An exposed phenylalanine sits on a strand of the target, a cupin domain-containing protein from Bacillota, in a site that mixes hydrophobic and acidic side chains. The binder is an antibody Fv.

Target sequence: MYGKGRAFTHCTLQPGCSIGFHLHENESETYYIYSGTGEFNDNGVISTVSAGDVTFTGAGEGHGLKNIGSEPLEFIALILYK

Starting design: VH: QVQLVQSGAEVKKPGSSVKVSCKASGGTFINSAVSWVRQAPGQGLEWMGWIMTVDGTTNYAQKFQGRVIITADESSNTAYMELNSLKSEDTAVYYCAKSPAIIFRRGKPPRYRPPHIWGQGTMVTVSS VL: DIVLTQTPLSLPVSLGDQASISCRSSQSLLDSDGDNQLHWYLQKPGQSPKLLIYKGSNRLSGVPDRFSGSGSGTDFTLKISRVEAEDLGVYFCSQTYDEESVTFGAGTKLELK

Predicted starting complex, target first:
Amino acid sequence: MYGKGRAFTHCTLQPGCSIGFHLHENESETYYIYSGTGEFNDNGVISTVSAGDVTFTGAGEGHGLKNIGSEPLEFIALILYK
Amino acid sequence: QVQLVQSGAEVKKPGSSVKVSCKASGGTFINSAVSWVRQAPGQGLEWMGWIMTVDGTTNYAQKFQGRVIITADESSNTAYMELNSLKSEDTAVYYCAKSPAIIFRRGKPPRYRPPHIWGQGTMVTVSS
Amino acid sequence: DIVLTQTPLSLPVSLGDQASISCRSSQSLLDSDGDNQLHWYLQKPGQSPKLLIYKGSNRLSGVPDRFSGSGSGTDFTLKISRVEAEDLGVYFCSQTYDEESVTFGAGTKLELK
């Protein structure tokens, strides 16, 4: 990552599983949703996300992601340093 | 956590201009909309316009078209609202507000989202 | 421009009362994705506005469950099941259906009798 980030990872959430709401400090995190349906919590504002959607959470902000579908929720996570 | 810190109160004469700053502290304006909303003393809220920081696209309320300029500077994490040709009825508290980051969707333009983080407000008084 | 008409403009209550605030739109706010682009804000005395409810009925995380939003299309309601002192202030509805001309209702002042 040339010292510019710490993650570029393919992630899977099984149905009903979640990444709980959390804050990012001195970093950003981007999710590219590859397949499935998720509930994205963006600083308390909830949105449904599906294949082809891209989310962004900047430094000083928080987010969470929950699989609300019946299929695996698959996404790529990118973490870049501020 | 992200906080929006606005520049201090200003007293202006009619016909002059004001430029209010709004700095994101502990965070960023990247990939979001920054809106400007004003409130005259004892009155309701009035939307002035917004800027999408991703491409600099702006939309202004028709009432302010030609008088308002909204900009954002990513290098300083600061948004600005400039209001020209001030009149006494422009006396108000001016708020900046940040929306959640845009969710980019395949084949769809980004949607404006309601702001969830607001600055403390800047009182602008226009008096002769 | 889309006009939002709030009623009542002033709502005197006792603590513990149920409160109900109406917002009526001059046109439907239901978009092509099935979302109502109507939002509720609270402005407490001396403070900036604070988002409570987005898209008609969704509470922002951290907003107490005594707040509920309902309605669709042109008629929307904000209810507070048991008013607390911290709920006092002015409630505004706002629409983002027309992203080029965002508008607010005139506000409803929730105040003690």

Every structure and every change in binding described here is computed, not measured. Antibody residues are marked HC (heavy chain) or LC (light chain) and numbered sequentially along each chain; unmarked residues belong to the target.

Problem: Is HC Gly27→His + Ile103→Ser + Arg105→Glu + Arg106→Lys likely to strengthen binding? In CDR-H3, HC Ile103 rests on Val49 and Asp53, while HC Arg105 salt-bridges Asp53 and hydrogen-bonds to the Thr48 backbone. HC Gly27 grazes Ala59, and HC Arg106 grazes Gly52.

Solution: No, predicted binding is far weaker, and the variant cannot be placed reliably on the target. Losing hydrophobic bulk and setting a carboxylate beside Asp53 are both plausible causes.

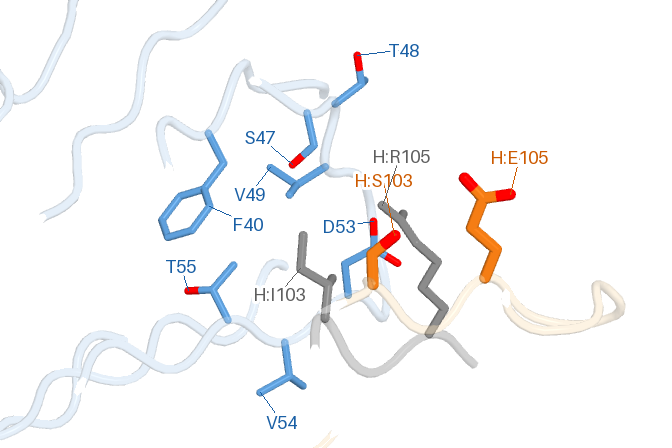
HC Ile103→Ser + Arg105→Glu near Thr48, Val49 and Asp53, with old side chains gray, new ones orange and target residues blue. Here and below, any dashes link polar atoms that lie close in one sampled model; the text counts only contacts that most of the models share.

Problem: HC Ile103→Phe + Phe104→Tyr: good idea or bad for binding? The isoleucine lies against Val49 and Asp53, and the phenylalanine pairs its backbone with that of Val54.

Solution: Bad idea; modelled binding drops. No dependable pose emerges, perhaps because larger side chains hinder the loop's approach to the strand.

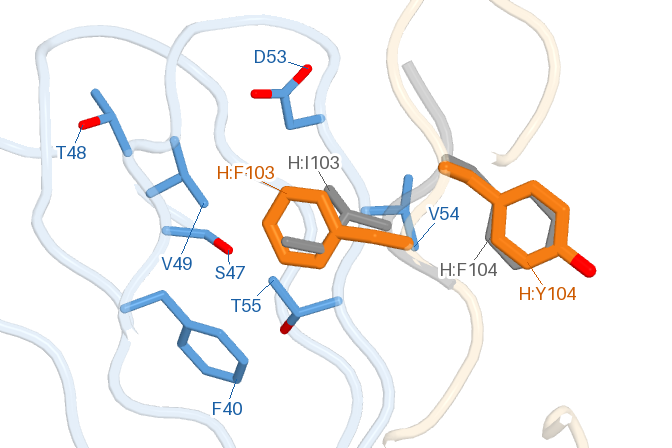
HC Ile103→Phe + Phe104→Tyr beside Val49, Asp53 and Val54.

Problem: What happens to binding with HC Gly26→Val + Ala101→Met + Phe104→Met + LC Tyr54→Glu? HC Gly26 skims Ala59 and Gly60, HC Ala101 touches Phe56, and HC Phe104 pairs with Val54. In the framework, LC Tyr54 covers Val45 and Ile46, hydrogen-bonding to the latter's backbone.

Solution: Binding is predicted to decrease, and the complex's arrangement becomes uncertain. Glutamate probably suits the hydrophobic Val45 and Ile46 poorly, though crowding elsewhere could contribute.

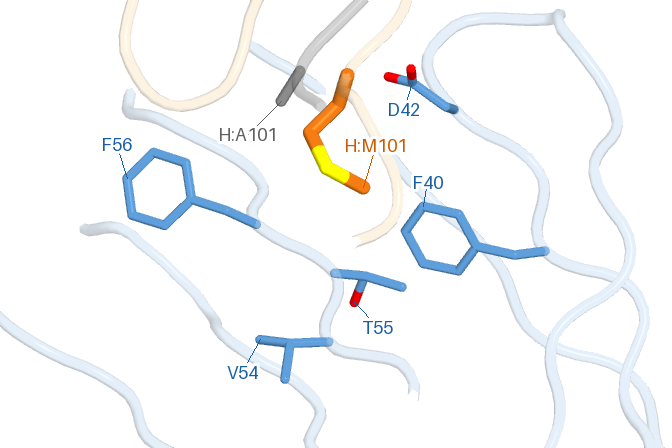
HC Ala101→Met near Phe40, Asp42 and Phe56.

Problem: Is HC Arg113→Asn + LC Leu60→Ser a poorer binder than the running best, still the starting design? The CDR-H3 arginine salt-bridges Asp42 and hydrogen-bonds to Ser47; the CDR-L2 leucine leans on Gly44 and Val45.

Solution: No, it is computed to be about equivalent, and is not kept. The asparagine retains the Ser47 bond and meets Val45, while the serine only brushes Gly44. Salt bridges to Asp42 and Asp53 disappear, possibly offset by new contacts such as HC Arg106's backbone bond with Gly52.

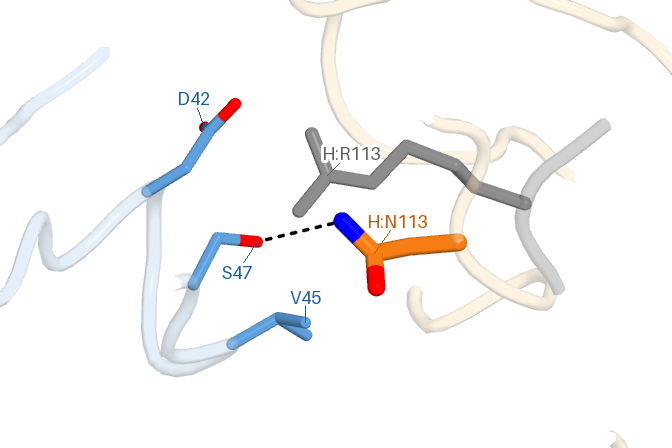
HC Arg113→Asn with Asp42, Val45 and Ser47.

Problem: Does HC Ser32→His + LC Tyr97→Val disrupt association with the target? Neither original residue, in CDR-H1 and CDR-L3 respectively, makes a lasting contact.

Solution: No, association is expected to improve, making this the running best. The histidine just reaches Glu61 and the valine stays clear of the target, so the contacts hardly explain the gain.

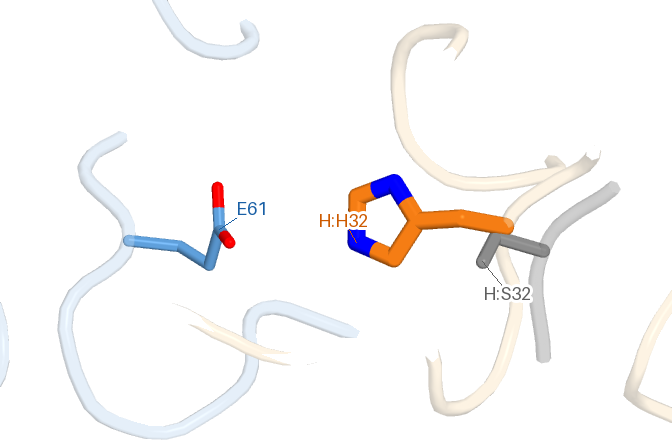
HC Ser32→His beside Glu61.

Problem: Is HC Gly107→Asn + Pro114→Phe + LC Asp98→Asn + Glu99→Asp likely to strengthen binding? None of these CDR-H3 and CDR-L3 positions consistently touches the target beforehand.

Solution: Yes, predicted binding strengthens, and all four mutations carry forward. Of these, only HC Phe114 makes contact, settling on Val45. Elsewhere, HC Arg106 meets Gly52 and HC His116 meets Asn43, while the salt bridges to Asp42 and Asp53 are lost. Burying Val45 under an aromatic ring may help, though that mutation is not tested alone.

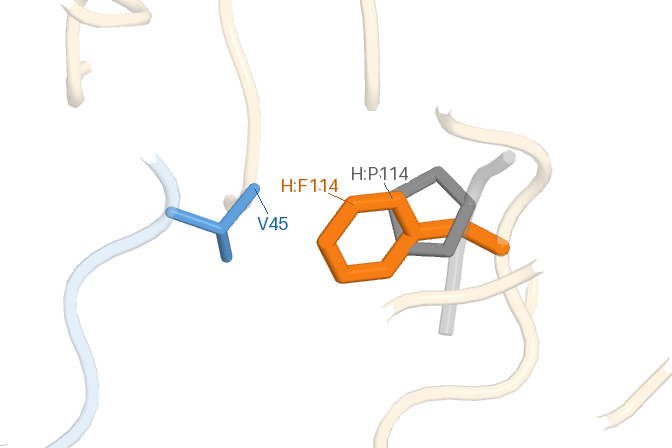
HC Pro114→Phe next to Val45.

Problem: HC Thr28→Leu + LC Lys55→Ser: good idea or bad? The CDR-H1 threonine sits against Gly58 and Glu61, its backbone hydrogen-bonding to the latter. The CDR-L2 lysine brushes Ile46 and Ser47.

Solution: Bad idea; computed affinity falls. The leucine keeps the backbone bond but loses the packing, and the serine makes no lasting contact. Compact threonine may fit this spot better.

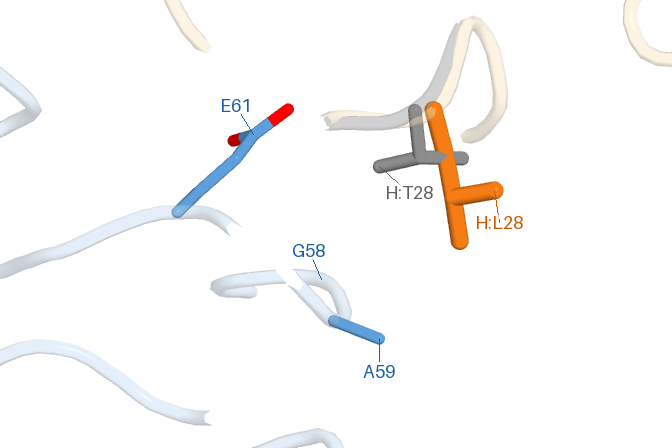
HC Thr28→Leu by Gly58, Ala59 and Glu61.

Problem: Suppose HC Asn31→Phe + Ile103→Leu + Arg106→Leu + Tyr112→Arg is introduced. In order, the old residues touch Phe56, Val49 with Asp53, Gly52, and Ser47. What happens to binding?

Solution: Predicted binding stays about level, and the running best stands. HC Arg112 salt-bridges Asp42 and hydrogen-bonds to Ser47, HC Leu106 adds a backbone bond with Gly52, and HC Phe31 remains on Phe56. HC Leu103 holds Val49 but leaves Asp53, so gains and losses may cancel.

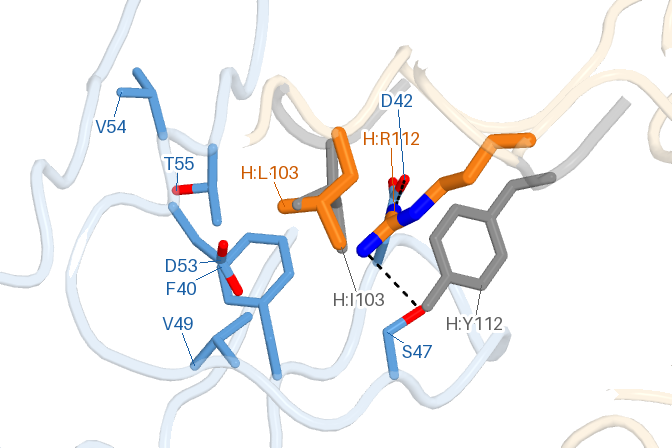
HC Ile103→Leu + Tyr112→Arg among Asp42, Ser47, Val49 and Asp53.

Problem: Is the HC Ala101→Ser variant a poorer binder than the running best? This CDR-H3 alanine now hydrogen-bonds to Asp42 through its backbone.

Solution: No, it is modelled as a better binder and becomes the running best. Serine keeps that bond and adds another to Asp42. As the sole change, it earns the credit, probably because its hydroxyl satisfies the carboxylate with little added bulk.

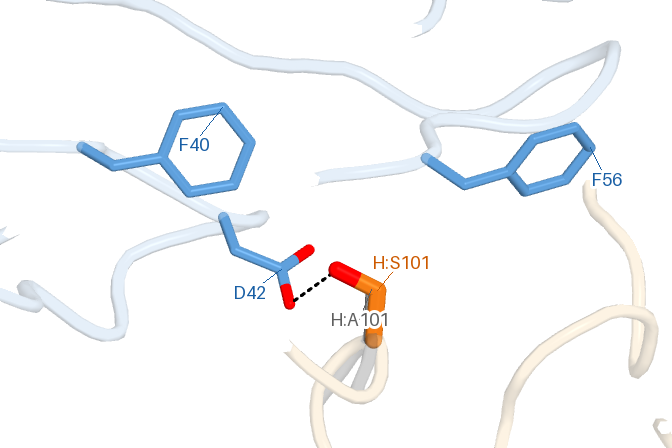
HC Ala101→Ser with Phe40, Asp42 and Phe56.

Problem: Does LC Asp33→Lys + Glu100→Arg disrupt association? These acidic residues, in CDR-L1 and CDR-L3, have no regular partner on the target.

Solution: No, association is predicted to strengthen, and both mutations are kept. Neither new residue makes a lasting contact, but HC Arg105 regains its Thr48 and Asp53 bonds, and HC Arg113 its Ser47 bond. A more positive antibody may be drawn to the acidic site from a distance.

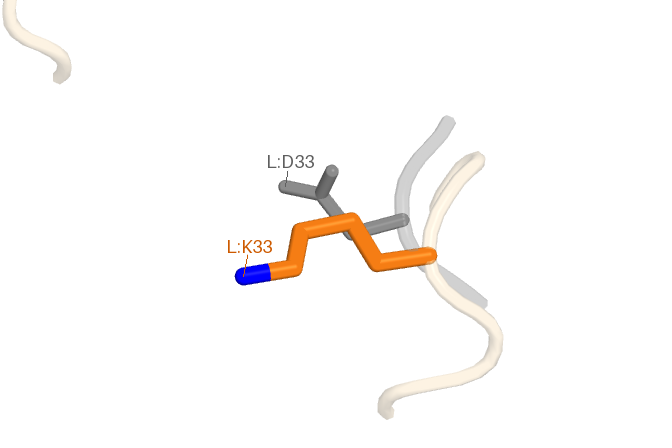
LC Asp33→Lys, with no target residue near enough to draw.

Problem: Is HC His32→Thr + Pro110→Ile + His116→Gln + LC Arg100→Glu likely to strengthen binding? HC His32 grazes Glu61, HC His116 in CDR-H3 lies on Asn43 and Val45, and the others lack steady contacts.

Solution: No, predicted binding weakens greatly. HC Gln116 bonds to the Asn43 backbone but leaves Val45, and the other new residues stay off the target. HC Thr28 loses its hold as HC Val2 and Gly26 pair with Gly60. Undoing parts of two earlier gains, at HC 32 and LC 100, may add to the cost.

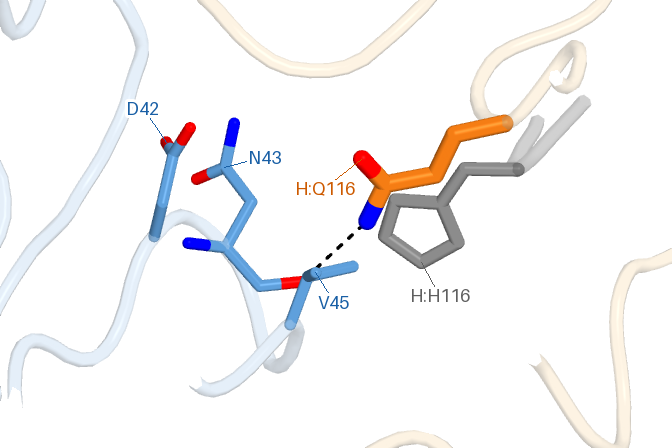
HC His116→Gln near Asp42, Asn43 and Val45.

Problem: HC Arg105→Gln + LC Tyr54→Met: good idea or bad? The arginine bonds to Asp53 and the Thr48 backbone; the tyrosine covers Val45 and bonds to the Ile46 backbone.

Solution: Bad idea; expected affinity drops sharply. Glutamine merely skims Gly52 and Asp53, while methionine lies against Val45 and Ile46 without the hydrogen bond. HC Arg106 also leaves Gly52. Packing alone apparently cannot replace the lost polar interactions.

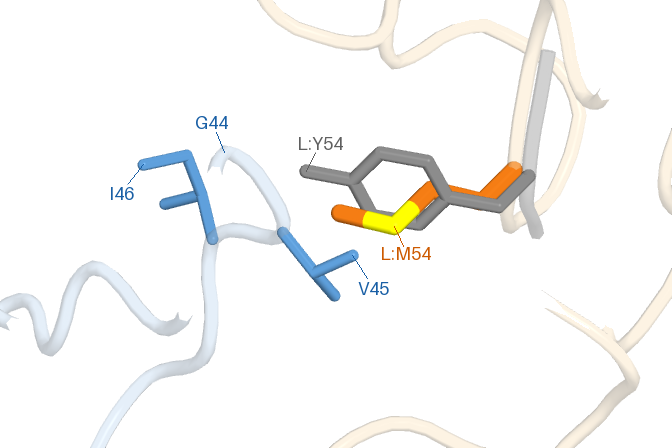
LC Tyr54→Met beside Gly44, Val45 and Ile46.

Problem: What happens on introducing HC Ile30→Thr + Asn31→Leu + Arg105→Lys + Arg113→His? The first two, in CDR-H1, rest on Phe56; HC Arg105 holds Thr48 and Asp53, and HC Arg113 hydrogen-bonds to Ser47.

Solution: Computed binding decreases steeply. The Phe56 contacts persist and lysine reproduces the arginine's bonds, but HC His113 loses Ser47. HC Ser101 trades its side-chain bond with Asp42 for one to the Phe56 backbone, and HC Arg106 leaves Gly52. These combined CDR-H3 losses may be responsible.

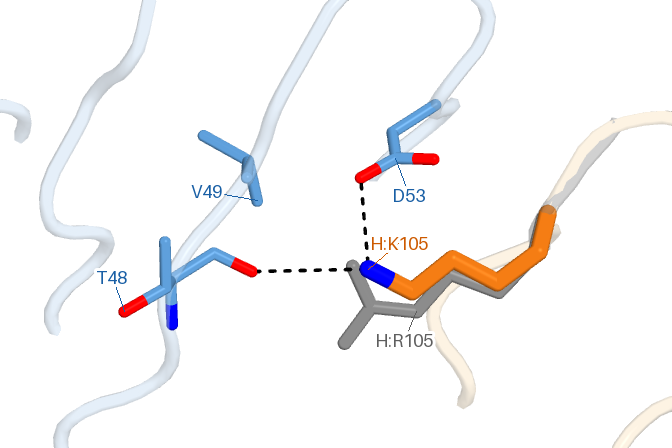
HC Arg105→Lys with Thr48, Val49 and Asp53.

Problem: Is HC Arg106→Thr + LC Tyr54→Val a poorer binder than the running best? The arginine hydrogen-bonds to target Tyr32 and touches Gly52; LC Tyr54 engages Val45 and the Ile46 backbone.

Solution: Yes, it is predicted to be poorer. Threonine bonds to the Gly52 backbone but gives up Tyr32, and valine loses touch with the target. Both are probably too short to reach the old hydrogen-bond partners, and valine also lacks a hydroxyl.

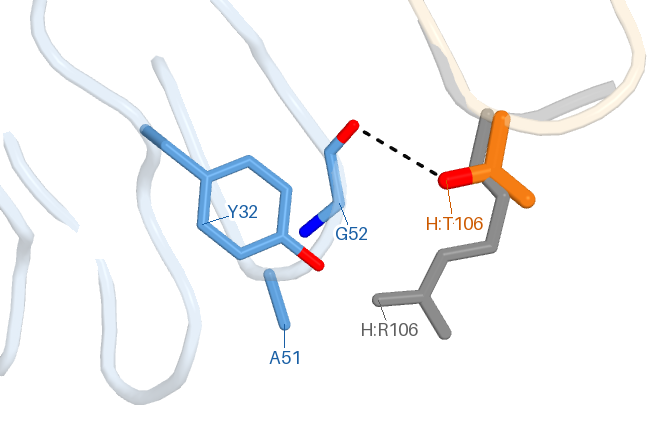
HC Arg106→Thr near target Tyr32, Ala51 and Gly52.

Problem: Does HC Phe104→Met + Phe114→Glu disrupt association? The first phenylalanine pairs backbones with Val54, and the second covers Val45.

Solution: Yes, modelled association is severely disrupted. Methionine preserves the backbone pairing, but glutamate scarcely reaches Val45. Replacing a ring with a charge beside that valine seems the likelier cause, although HC Phe104→Met also appears in an earlier unfavorable variant.

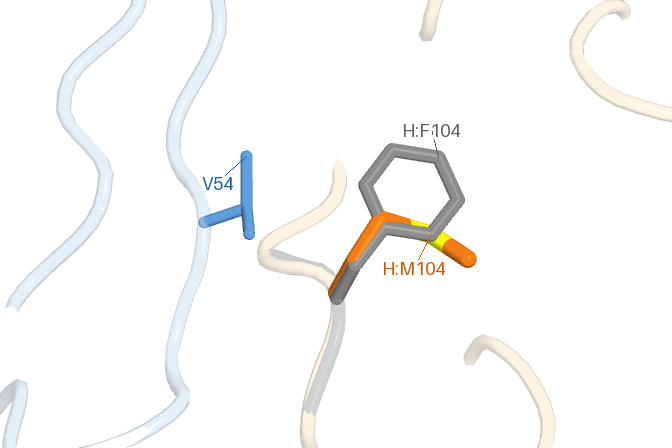
HC Phe104→Met alongside Val54.

Problem: Is HC Gly27→Gln likely to strengthen binding? This CDR-H1 glycine lightly touches Ala59, Gly60 and Glu61.

Solution: No, it is predicted to weaken it. Glutamine lies against Gly60 and Glu61 and bonds to the Gly60 backbone, while HC His32 gains a bond to Glu61. However, HC Thr28 loses its grip on Glu61, suggesting that the new contacts displace more valuable ones.

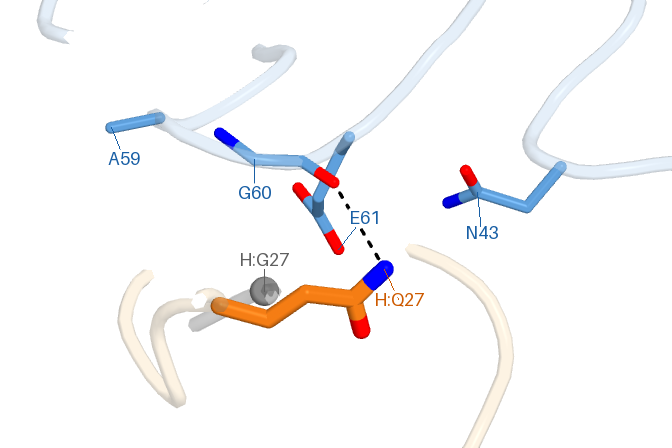
HC Gly27→Gln by Ala59, Gly60 and Glu61.

Problem: HC Arg113→Met: good idea or bad? The arginine hydrogen-bonds to Ser47.

Solution: Bad idea; predicted binding drops. Methionine finds no stable partner, and LC Ser61 stops packing against Gly44, although LC Lys55 gains a bond to the Ile46 backbone. Since the asparagine variant keeps Ser47 and holds level, while the histidine variant loses it and falls, that bond may matter more than charge.

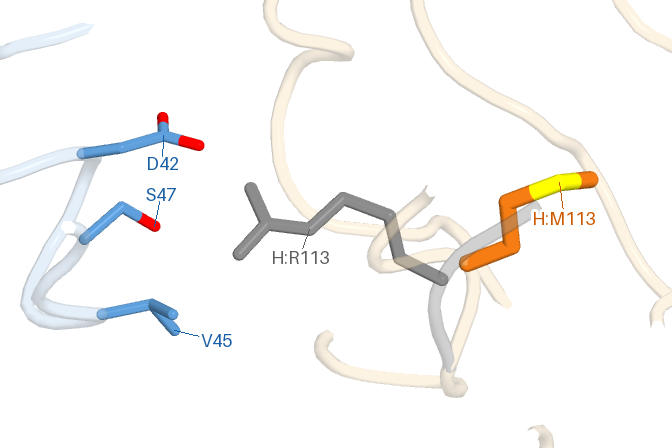
HC Arg113→Met with Asp42, Val45 and Ser47.

The overall best design carries HC Ser32→His + Ala101→Ser + Gly107→Asn + Pro114→Phe and LC Asp33→Lys + Tyr97→Val + Asp98→Asn + Glu99→Asp + Glu100→Arg. It is predicted to bind far better than the start, with a confidently modelled interface.

Final design: VH: QVQLVQSGAEVKKPGSSVKVSCKASGGTFINHAVSWVRQAPGQGLEWMGWIMTVDGTTNYAQKFQGRVIITADESSNTAYMELNSLKSEDTAVYYCAKSPSIIFRRNKPPRYRFPHIWGQGTMVTVSS VL: DIVLTQTPLSLPVSLGDQASISCRSSQSLLDSKGDNQLHWYLQKPGQSPKLLIYKGSNRLSGVPDRFSGSGSGTDFTLKISRVEAEDLGVYFCSQTVNDRSVTFGAGTKLELK

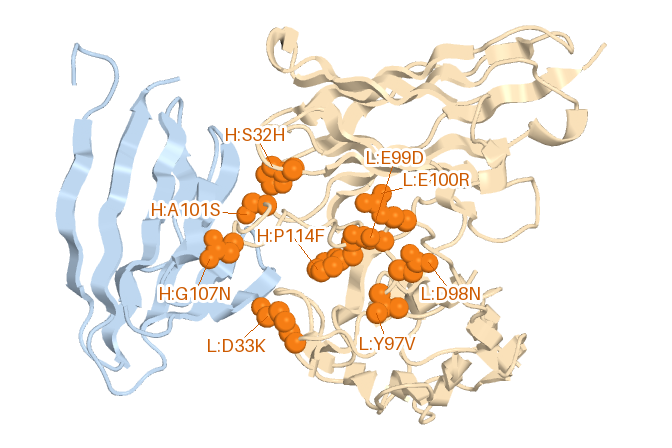
The whole final complex, with the target pale blue, the binder pale orange and side chains that differ from the start as orange spheres.

The predictions favor a CDR-H3 that lies along the target's strands, with an aliphatic residue at HC 103 on Val49 and HC Phe104 pairing backbones with Val54. Around these they favor hydrogen-bond donors: a small hydroxyl at HC 101 for Asp42, arginines at HC 105 and 106 for Asp53 and Tyr32, and a side chain at HC 113 that reaches Ser47. Val45 appears best covered by rings, namely HC Phe114, HC His116 and LC Tyr54, the last also bonding to the Ile46 backbone. HC Ile30 and Asn31 on Phe56, HC Thr28 and Lys98 on Glu61, and LC Leu60 and Ser61 on Gly44 complete the interface, and added positive charge in the light-chain loops seems helpful.

The predictions disfavor acidic residues facing Val45 or Asp53, replacing LC Tyr54, losing the Ser47 bond, and enlarging HC Gly27 or Thr28. The evidence is firmest at HC 27, 101 and 113, where mutations are tested alone.